The target is the UPF0213 protein SH2523 from Staphylococcus haemolyticus.

Target sequence (residues named without a prefix): MAKHYVYIVKCKDNSLYTGYTTNVEARIATHNAGKGAKYTKTRRPVVLVYQEMFSSKSEAMRREYEIKTFSRQQKLKMIEER

Starting antibody Fv (heavy chain H:, light chain L:, each numbered sequentially): VH: QVQLQQWGAGLLKPSETLSLTCAVYGGDFDDARWSWIRQPPGKGLEWIGEIFSDGAANYNPSLKSRVTMSVDTSKNQFSLKVSSVTAADTAVYFCAREEDEYDYFDVWGKGTTVTVSS VL: QSVLTQPPSASGTPGQRVSISCSGSSSNFGSSRVWWYQQLPGTAPKLLIFDNGKRPSGVPDRFSGSKSGTSASLAISGLRSEDEADYYCAALDISLFTFVFGTGTKVTVL

Folding the sequences together gives this model.
């Protein structure tokens, strides 16, 4: 059964980047190889600090967009409460 | 600098399938989400859907039953199909890149005019 | 259907300030992010404002944006003839998971 993830990485400049993937480990490696996203290319290395698993792609993507609207403080609270 | 080139058949009859392709140059295909957006003559913009390089897609619910998007990662291309077209599907169709943090459409194709005859 | 409502037109003379409103609902403005696009005749839209009030590189500071509650505004100060275009706000409707564009405003420079 396919699993869907929303994740947050912490970048070199301490900024937070939110994404979606079906394989978190592989996606983090892609970011650190400079092939992941425009935002993370110049802010490597990145470190995983949060993930949330869903059984549905639709639910995961909705959650990703929701988290992207959060303030930095809201995201930091999520990371702490994991 | 990322550039988008798009093509496809511009004149269709009712019930045919609209098929458009967009090629991505000058950037990594994996670093963004790829959208189709349309604009009927004299009207506003309507988002059709988006697709990731891994083939995951999200569609506008008003069109979802008739829309399919796909990717060809070997060619850095993504495509749109709209089945069972009617005159209401007459529009200029744009492909666009969705920026990965703020989700705005930062690079656009030049548009493809699609006319569905009555 | 989710709708962002804009006035159909706005006008001003060169040098004036023109403001364009954009009204939404809690579902499409619940994200707290609004985008503004400029569309010159016969061309694709161009991003003017993101994240409510930020300008991408190359957009003059005479373009400004703001958002409060379910309402947003684009202002053009020092209006120039090249600003004559259609302007669209946009937002993500989270309940529908759909990018929604406003109804559009045609700006005319008199």
């Amino acid at each position: 059964m396919a699993k869907h993830y929303v994740y947050i990485v912490k970048c070199k400049d301490n900024s937070l980047y939110t994404g979606y993937t079906t394989n978190v480990e592989a996606r983090i490696a892609t970011h650190n190889a400079g092939k992941g996203a425009k935002y993370t290319k110049t802010r490597r290395p990145v470190v995983l600090v949060y993930q949330e698993m869903f059984s549905s792609k639709s639910e995961a993507m909705r959650r990703e967009y929701e988290i992207k609207t959060f303030s930095r403080q809201q995201k930091l609270k999520m990371i702490e409460e994991r | 600098q990322v550039q988008l080139q798009q093509w496809g058949a511009g004149l269709l009859k009712p019930s045919e399938t609209l098929s458009l392709t967009c090629a991505v140059y000058g950037g990594d295909f994996d670093d963004a989400r790829w959208s189709w957006i349309r604009q009927p003559p004299g009207k506003g913009l309507e988002w059709i859907g988006e697709i990731f390089s891994d083939g995951a897609a999200n569609y506008n619910p008003s069109l979802k039953s008739r829309v399919t998007m796909s990717v060809d990662t070997s060619k850095n291309q993504f495509s749109l199909k709209v089945s069972s077209v009617t005159a209401a599907d007459t529009a200029v169709y744009f492909c666009a890149r969705e920026e990965d943090e703020y989700d705005y459409f930062d690079v656009w194709g030049k548009g493809t005019t699609v006319t569905v005859s009555s | 259907q989710s709708v962002l409502t804009q006035p159909p037109s706005a006008s001003g003379t060169p040098g004036q300030r023109v403001s364009i409103s954009c009204s939404g609902s809690s579902s499409n403005f619940g994200s707290s992010r609004v985008w503004w696009y400029q569309q010159l005749p016969g061309t694709a839209p161009k991003l003017l404002i993101f994240d409510n009030g930020k300008r991408p590189s190359g957009v003059p500071d005479r373009f400004s944006g703001s958002k409060s509650g379910t309402s947003a505004s684009l202002a053009i100060s020092g209006l120039r003839s090249e600003d004559e275009a259609d302007y669209y706000c946009a937002a993500l409707d989270i309940s529908l998971f759909t990018f929604v564009f406003g109804t559009g405003t045609k700006v005319t420079v008199l």

Every structure and outcome here is a computed prediction, and none is a measurement.

## L:F29I and L:L92V

L:Phe29 has no consistent target contact, while L:Leu92 in CDR-L3 rests against the target's Tyr65. What happens when L:F29I and L:L92V make both smaller?

The design is predicted to bind worse, and the starting sequence remains the working design. No reliable placement on the target emerges, so the contacts cannot tell us which mutation is responsible.

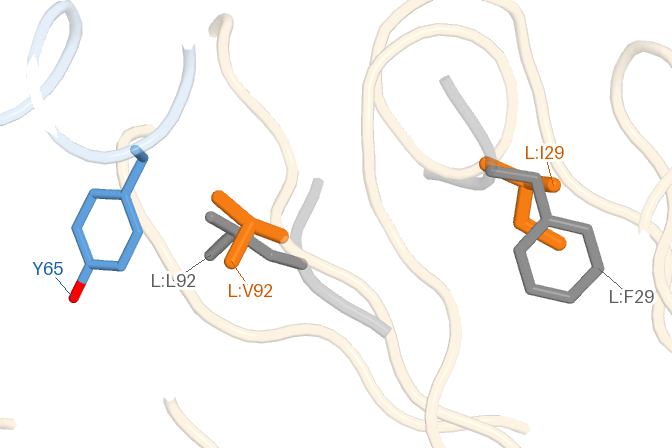
L:L92V and L:F29I are shown with Tyr65, with old side chains in gray, new ones in orange and target residues in blue. In every panel, a dashed line is a polar contact in that particular model; the text counts only contacts that most of the models share.

## L:S31N and L:S95D

L:Ser31 grazes Thr69, and the backbone of L:Ser95 hydrogen-bonds to Arg62. What should we expect from L:S31N with L:S95D?

Predicted binding hardly moves, and neither mutation is kept. L:Asn31 finds no lasting partner, while L:Asp95 repeats the backbone bond without forming a salt bridge. A backbone contact probably cares little about this side-chain swap.

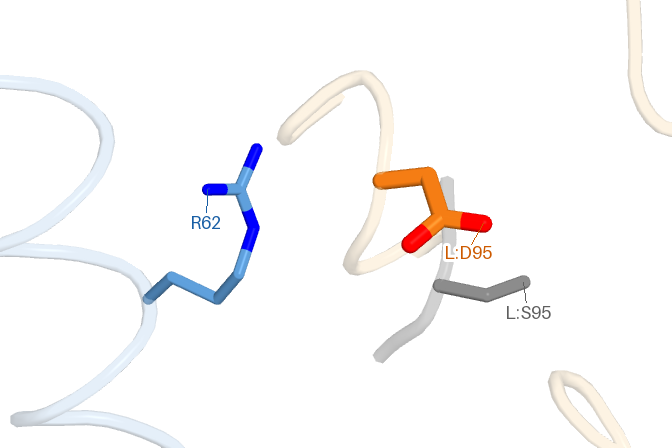
L:S95D is shown with the target's Arg62.

## H:A56T

H:Ala56 in CDR-H2 lies against Lys57. Does the branched, hydroxyl-bearing side chain introduced by H:A56T make a difference?

The modelled interface is about as good as before, so alanine stays. Threonine leans on Lys57 just as alanine does, and its hydroxyl apparently goes unused by the target.

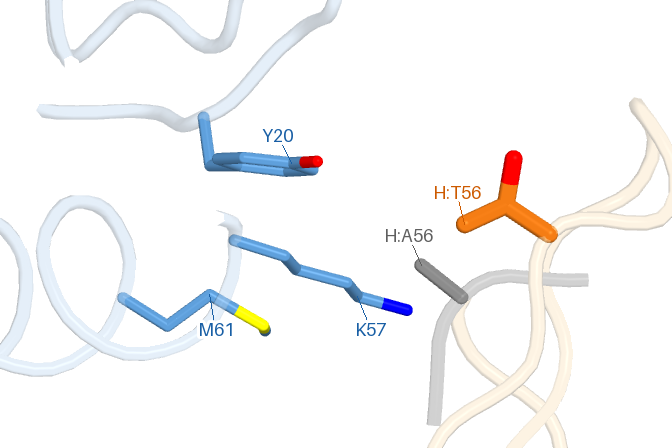
H:A56T is shown with the target's Tyr20, Lys57 and Met61.

## H:E50V

H:Glu50 in CDR-H2 hydrogen-bonds to Tyr65. What follows when H:E50V replaces the acid with a small hydrophobic group?

The modelled interface improves slightly, and H:E50V enters the working design. Valine makes no regular target contact. Elsewhere, H:Asp31 gains a salt bridge to Arg27 and L:Ser95 loses its backbone bond to Arg62. The contacts offer no clear explanation, though burying the glutamate may cost more than its hydrogen bond repays.

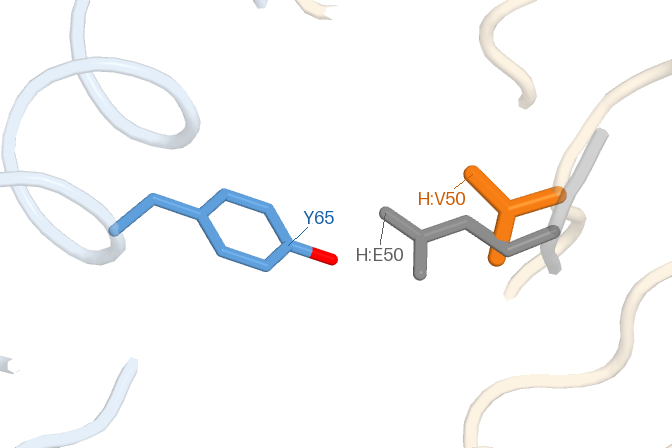
H:E50V is shown with the target's Tyr65.

## L:L92V

Recall that L:Leu92 rests against Tyr65. How does L:L92V fare on its own?

It is predicted to diminish binding, so leucine stays. Valine still touches Tyr65, and new contacts even appear elsewhere. The reason is not obvious, but the longer leucine may fit the aromatic ring more snugly.

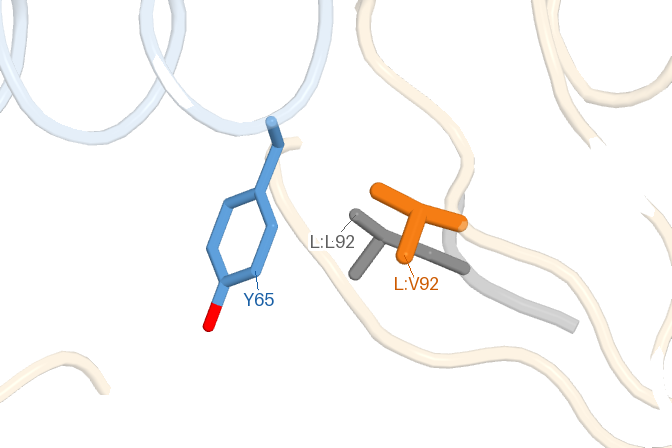
L:L92V is shown with the target's Tyr65.

## H:F105M

H:Phe105 belongs to CDR-H3 but has no stable contact with the target. Does H:F105M, exchanging its ring for a flexible chain, matter?

Predicted binding is essentially unchanged, and the mutation is dropped. Methionine also stays clear of the target, which suggests that either hydrophobic residue can serve here.

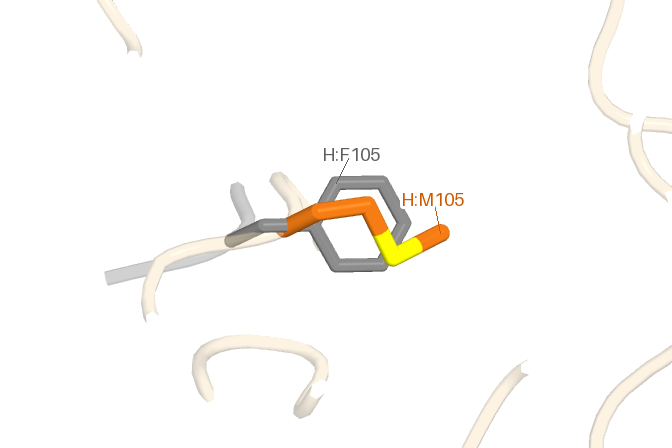
H:F105M is shown with no target residue near enough to draw.

## H:D100I

H:Asp100 in CDR-H3 sits against Tyr17 and Ala37, hydrogen-bonds to the backbone of Lys38, and bonds through its own backbone to Lys68. What does the nonpolar side chain of H:D100I do here?

This design is predicted to bind worse and is set aside. Its position on the target is too uncertain for new contacts to be read. Plausibly, a site lined with backbone groups and lysines prefers a side chain that can accept hydrogen bonds.

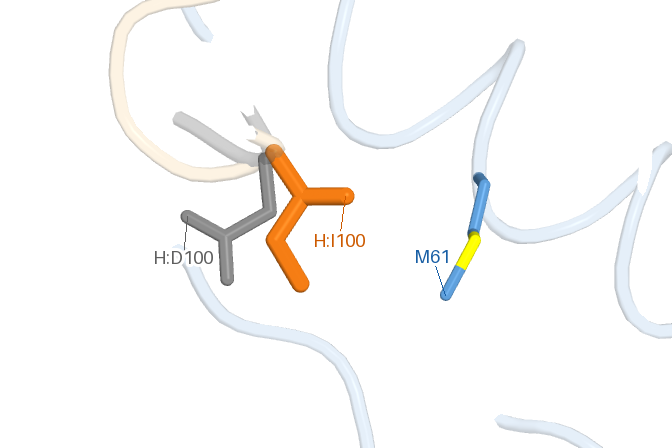
H:D100I is shown with the target's Met61, with the old binder superimposed on the new pose.

## H:D100E and H:E101P

Beside H:Asp100, with its contacts to Tyr17, Ala37, Lys38 and Lys68, H:Glu101 leans on Tyr39. What if H:D100E lengthens one acid while H:E101P turns the other into proline?

The modelled interface holds level, and the working design stays as it is. H:Glu100 hydrogen-bonds to Tyr17 but approaches the like-charged Glu64, while H:Pro101 touches both Tyr17 and Tyr39. Added packing and repulsion may cancel, though the pair cannot be separated here.

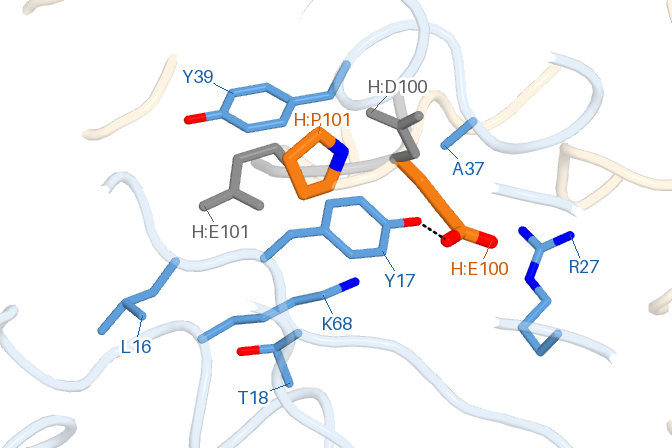
H:D100E and H:E101P are shown with target residues including Tyr17, Ala37, Tyr39 and Lys68.

## H:A56S

Return to H:Ala56, lying against Lys57. What comes of H:A56S, which adds a hydroxyl without a branch?

The mutation is predicted to boost binding and joins the working design. Serine keeps the packing and hydrogen-bonds to Lys57. A compact, less hydrophobic residue may suit this spot beside a lysine, although the result does not show that the bond itself is required.

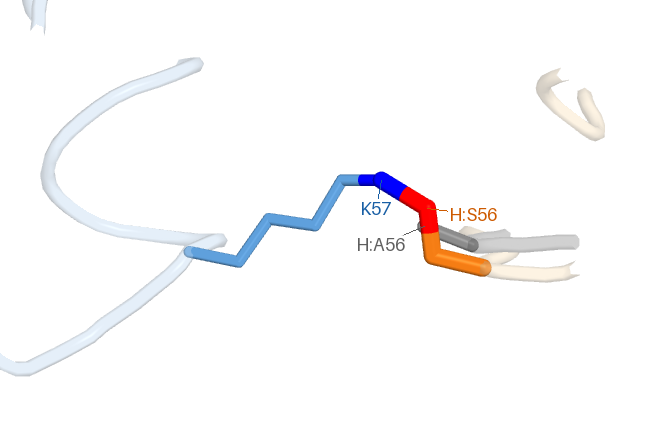
H:A56S is shown with the target's Lys57.

## H:F52E

The ring of H:Phe52 in CDR-H2 covers Lys57 and Met61. How does a negative charge, introduced by H:F52E, compare?

The design is predicted to bind about equally well, and phenylalanine is retained. H:Glu52 forms a salt bridge with Lys57, but the Met61 packing goes and H:Asp54 loses its own bridge to that lysine. It looks like an even trade.

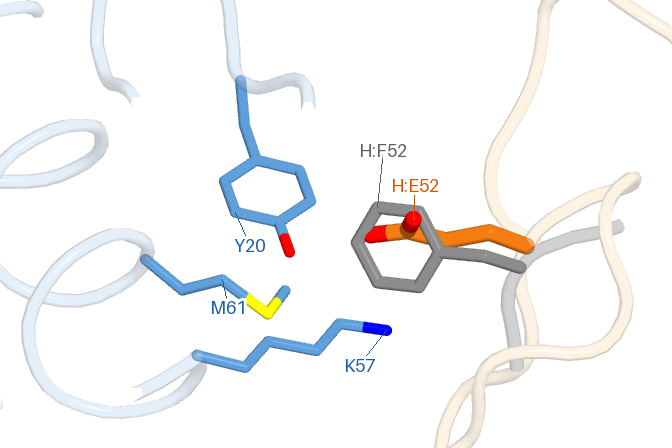
H:F52E is shown with the target's Tyr20, Lys57 and Met61.

## H:S56D

H:Ser56 both touches and hydrogen-bonds to Lys57. What happens when H:S56D offers the lysine a full charge?

There is no appreciable change in predicted binding, so serine stays. Aspartate packs against Lys57 and forms a salt bridge, while L:Phe97 and L:Phe99 lose contact with Tyr65. Those losses may offset the bridge, or charge may simply add little here.

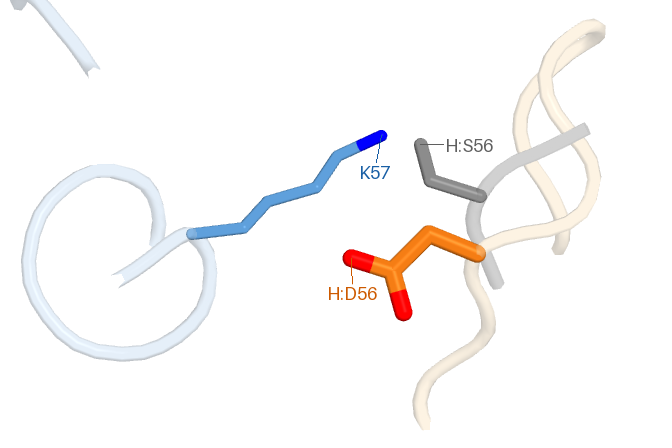
H:S56D is shown with the target's Lys57.

## H:F52Y and H:E98I

H:Phe52 contacts Lys57 and Met61, and H:Glu98 in CDR-H3 hydrogen-bonds to Tyr65. Where do H:F52Y and H:E98I together take us?

The modelled interface deteriorates sharply, and both are discarded. H:Tyr52 lies against Tyr20 and Met61, while H:Ile98 has no settled target contact. The binder shifts, and H:Arg33 loses its salt bridge to Glu64 and its hydrogen bond to Tyr65. Disruption of the polar network around Tyr65 is a likely cause, but neither mutation can be blamed alone.

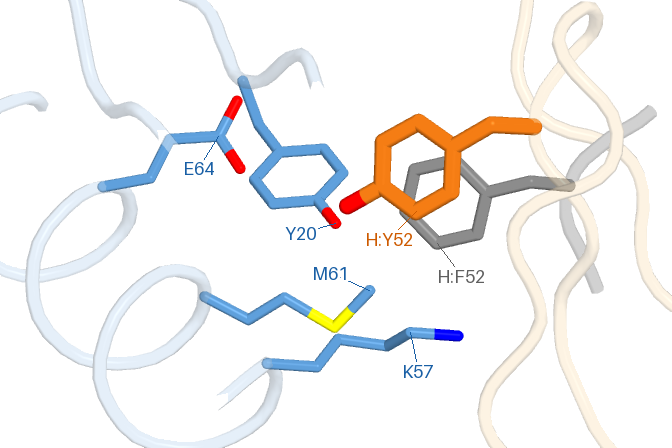
H:F52Y is shown with the target's Tyr20, Lys57, Met61 and Glu64.

## H:E101I and L:F97G

H:Glu101 leans on Tyr39, while L:Phe97 in CDR-L3 spans Met61, Arg62 and Tyr65. What is the net effect of H:E101I, which removes a charge, and L:F97G, which removes a whole side chain?

The design is predicted to bind better, and both mutations pass into the working design. H:Ile101 packs against Tyr17 as well as Tyr39, and H:Asp100 gains a hydrogen bond to Tyr17 while letting go of Ala37 and Lys38. L:Gly97 only brushes Arg62 and Tyr65. A hydrophobic residue plausibly suits the tyrosines, but the credit belongs to the pair.

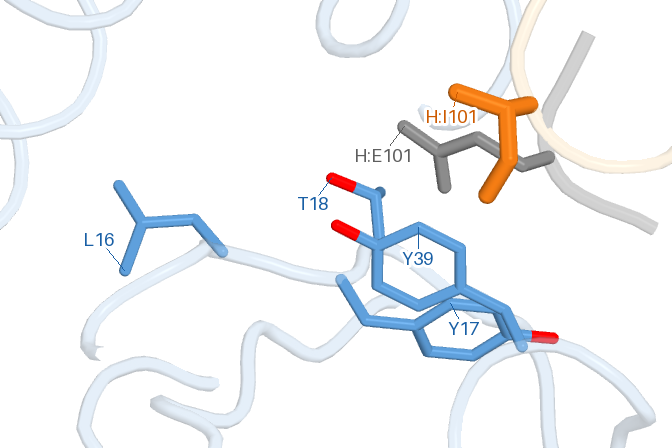
H:E101I is shown with the target's Leu16, Tyr17, Thr18 and Tyr39.

## H:D100E

H:Asp100 now touches and hydrogen-bonds to Tyr17, and its backbone still bonds to Lys68. What does H:D100E do by itself?

Predicted binding stays much the same, and aspartate remains. Glutamate keeps the Lys68 bond but leaves Tyr17, lying along Lys38 and bonding to the backbones of Lys38 and Tyr39. Either acid seems able to find partners here.

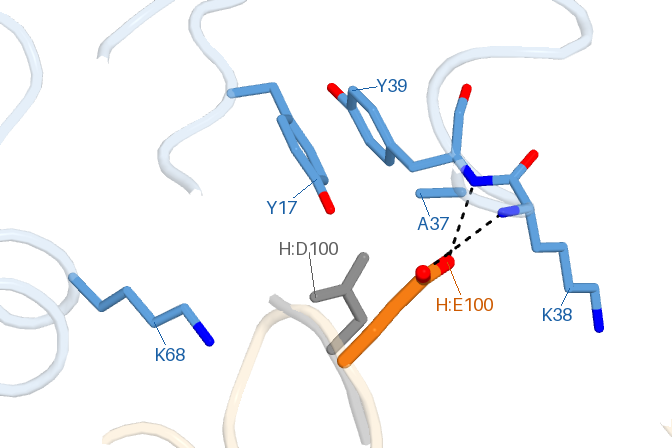
H:D100E is shown with the target's Tyr17, Ala37, Lys38, Tyr39 and Lys68.

## H:D28Y

H:Asp28 in CDR-H1 forms a salt bridge with Lys41. What if H:D28Y puts a large aromatic group there?

The mutation is predicted to diminish binding and is not kept. Tyrosine spreads over Lys35, Ala37, Lys38 and Lys41, hydrogen-bonding to Lys41 and the Gly34 backbone. Yet the salt bridge is gone, H:Ser56 loses its bond to Lys57, and H:Asp100 parts from Tyr17. In this lysine-rich patch, charge may be worth more than contact area.

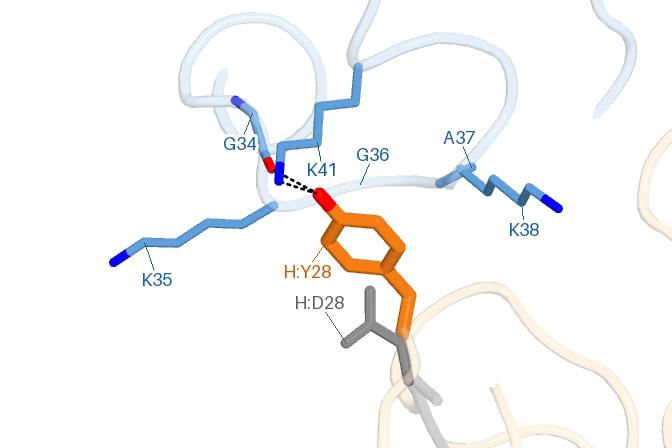
H:D28Y is shown with the target's Gly34 through Lys38 and Lys41.

## H:S56G

H:Ser56 still packs against Lys57 and hydrogen-bonds to it. What happens when H:S56G takes the side chain away?

The modelled interface neither improves nor deteriorates noticeably, and serine is retained. Glycine scarcely reaches Lys57, so the hydrogen bond appears dispensable in this design. Contacts alone do not explain serine's earlier advantage over alanine.

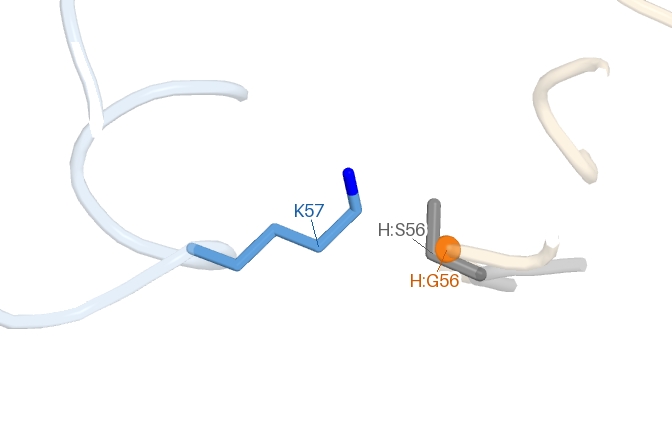
H:S56G is shown with the target's Lys57.

## H:I101P

H:Ile101 nestles against Tyr17 and Tyr39. How does the rigid ring introduced by H:I101P compare?

Predicted binding is probably worse, so isoleucine stays. Proline touches both tyrosines and makes a backbone bond to Lys68. Its neighbour H:Asp100 swaps its backbone bond to Lys68 for a salt bridge and comes close to the negative Glu64. Proline may be constraining the loop unfavorably.

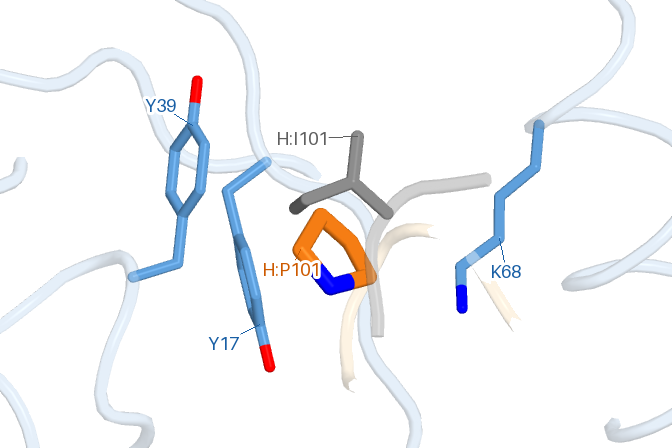
H:I101P is shown with the target's Tyr17, Tyr39 and Lys68.

## H:I101F

The partners of H:Ile101, Tyr17 and Tyr39, are both aromatic. What does H:I101F achieve by offering them another ring?

The modelled interface probably deteriorates, and the mutation is left out. Phenylalanine reaches both tyrosines, but the hydrogen bonds from H:Asp100 to Tyr17 and from H:Ser56 to Lys57 disappear, as does the packing of H:Glu98 against Tyr65. The extra bulk may nudge the binder out of place.

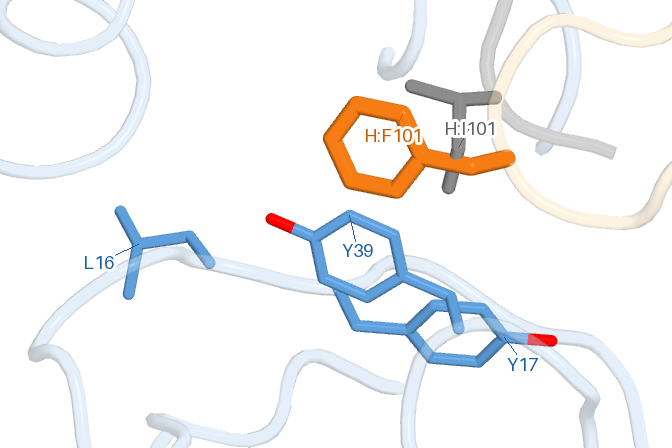
H:I101F is shown with the target's Leu16, Tyr17 and Tyr39.

## What the target wants

The best design overall carries H:E50V, H:A56S, H:E101I and L:F97G. It is predicted to bind far better than the start, with moderate confidence in the modelled interface.

Final sequence: VH: QVQLQQWGAGLLKPSETLSLTCAVYGGDFDDARWSWIRQPPGKGLEWIGVIFSDGSANYNPSLKSRVTMSVDTSKNQFSLKVSSVTAADTAVYFCAREEDIYDYFDVWGKGTTVTVSS VL: QSVLTQPPSASGTPGQRVSISCSGSSSNFGSSRVWWYQQLPGTAPKLLIFDNGKRPSGVPDRFSGSKSGTSASLAISGLRSEDEADYYCAALDISLGTFVFGTGTKVTVL

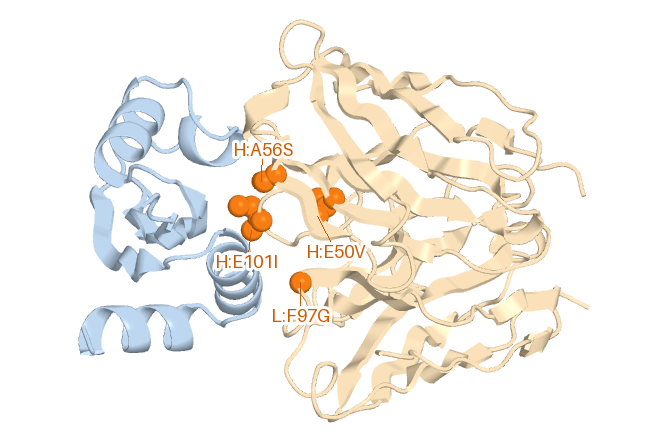
The whole final complex is shown with the target in pale blue, the binder in pale orange and the side chains that differ from the start as orange spheres.

The predictions favor a binder that surrounds Tyr65, with packing from L:Leu92, L:Phe99 and H:Asp103 and a hydrogen bond from H:Glu98. Around this centre they favor complementary charges: H:Asp28 with Lys41, H:Asp54 with Lys57, H:Asp103 with Lys68, and H:Arg33 with Glu64.

Near Tyr17 and Tyr39, they favor either acid at H:100 and isoleucine at H:101, although isoleucine's advantage over glutamate is seen only together with L:F97G. The Lys57 region is more forgiving, since serine, aspartate and glycine perform similarly at H:56, as do phenylalanine and glutamate at H:52. At H:50, valine is slightly preferred to glutamate.

The predictions argue against shortening L:Leu92 to valine, replacing H:Asp100 with isoleucine or H:Asp28 with tyrosine, and especially combining H:F52Y with H:E98I. Proline and phenylalanine at H:101 are probably best avoided too. Judge a mutation by what happens across the whole modelled interface, because new local contacts can come with losses elsewhere.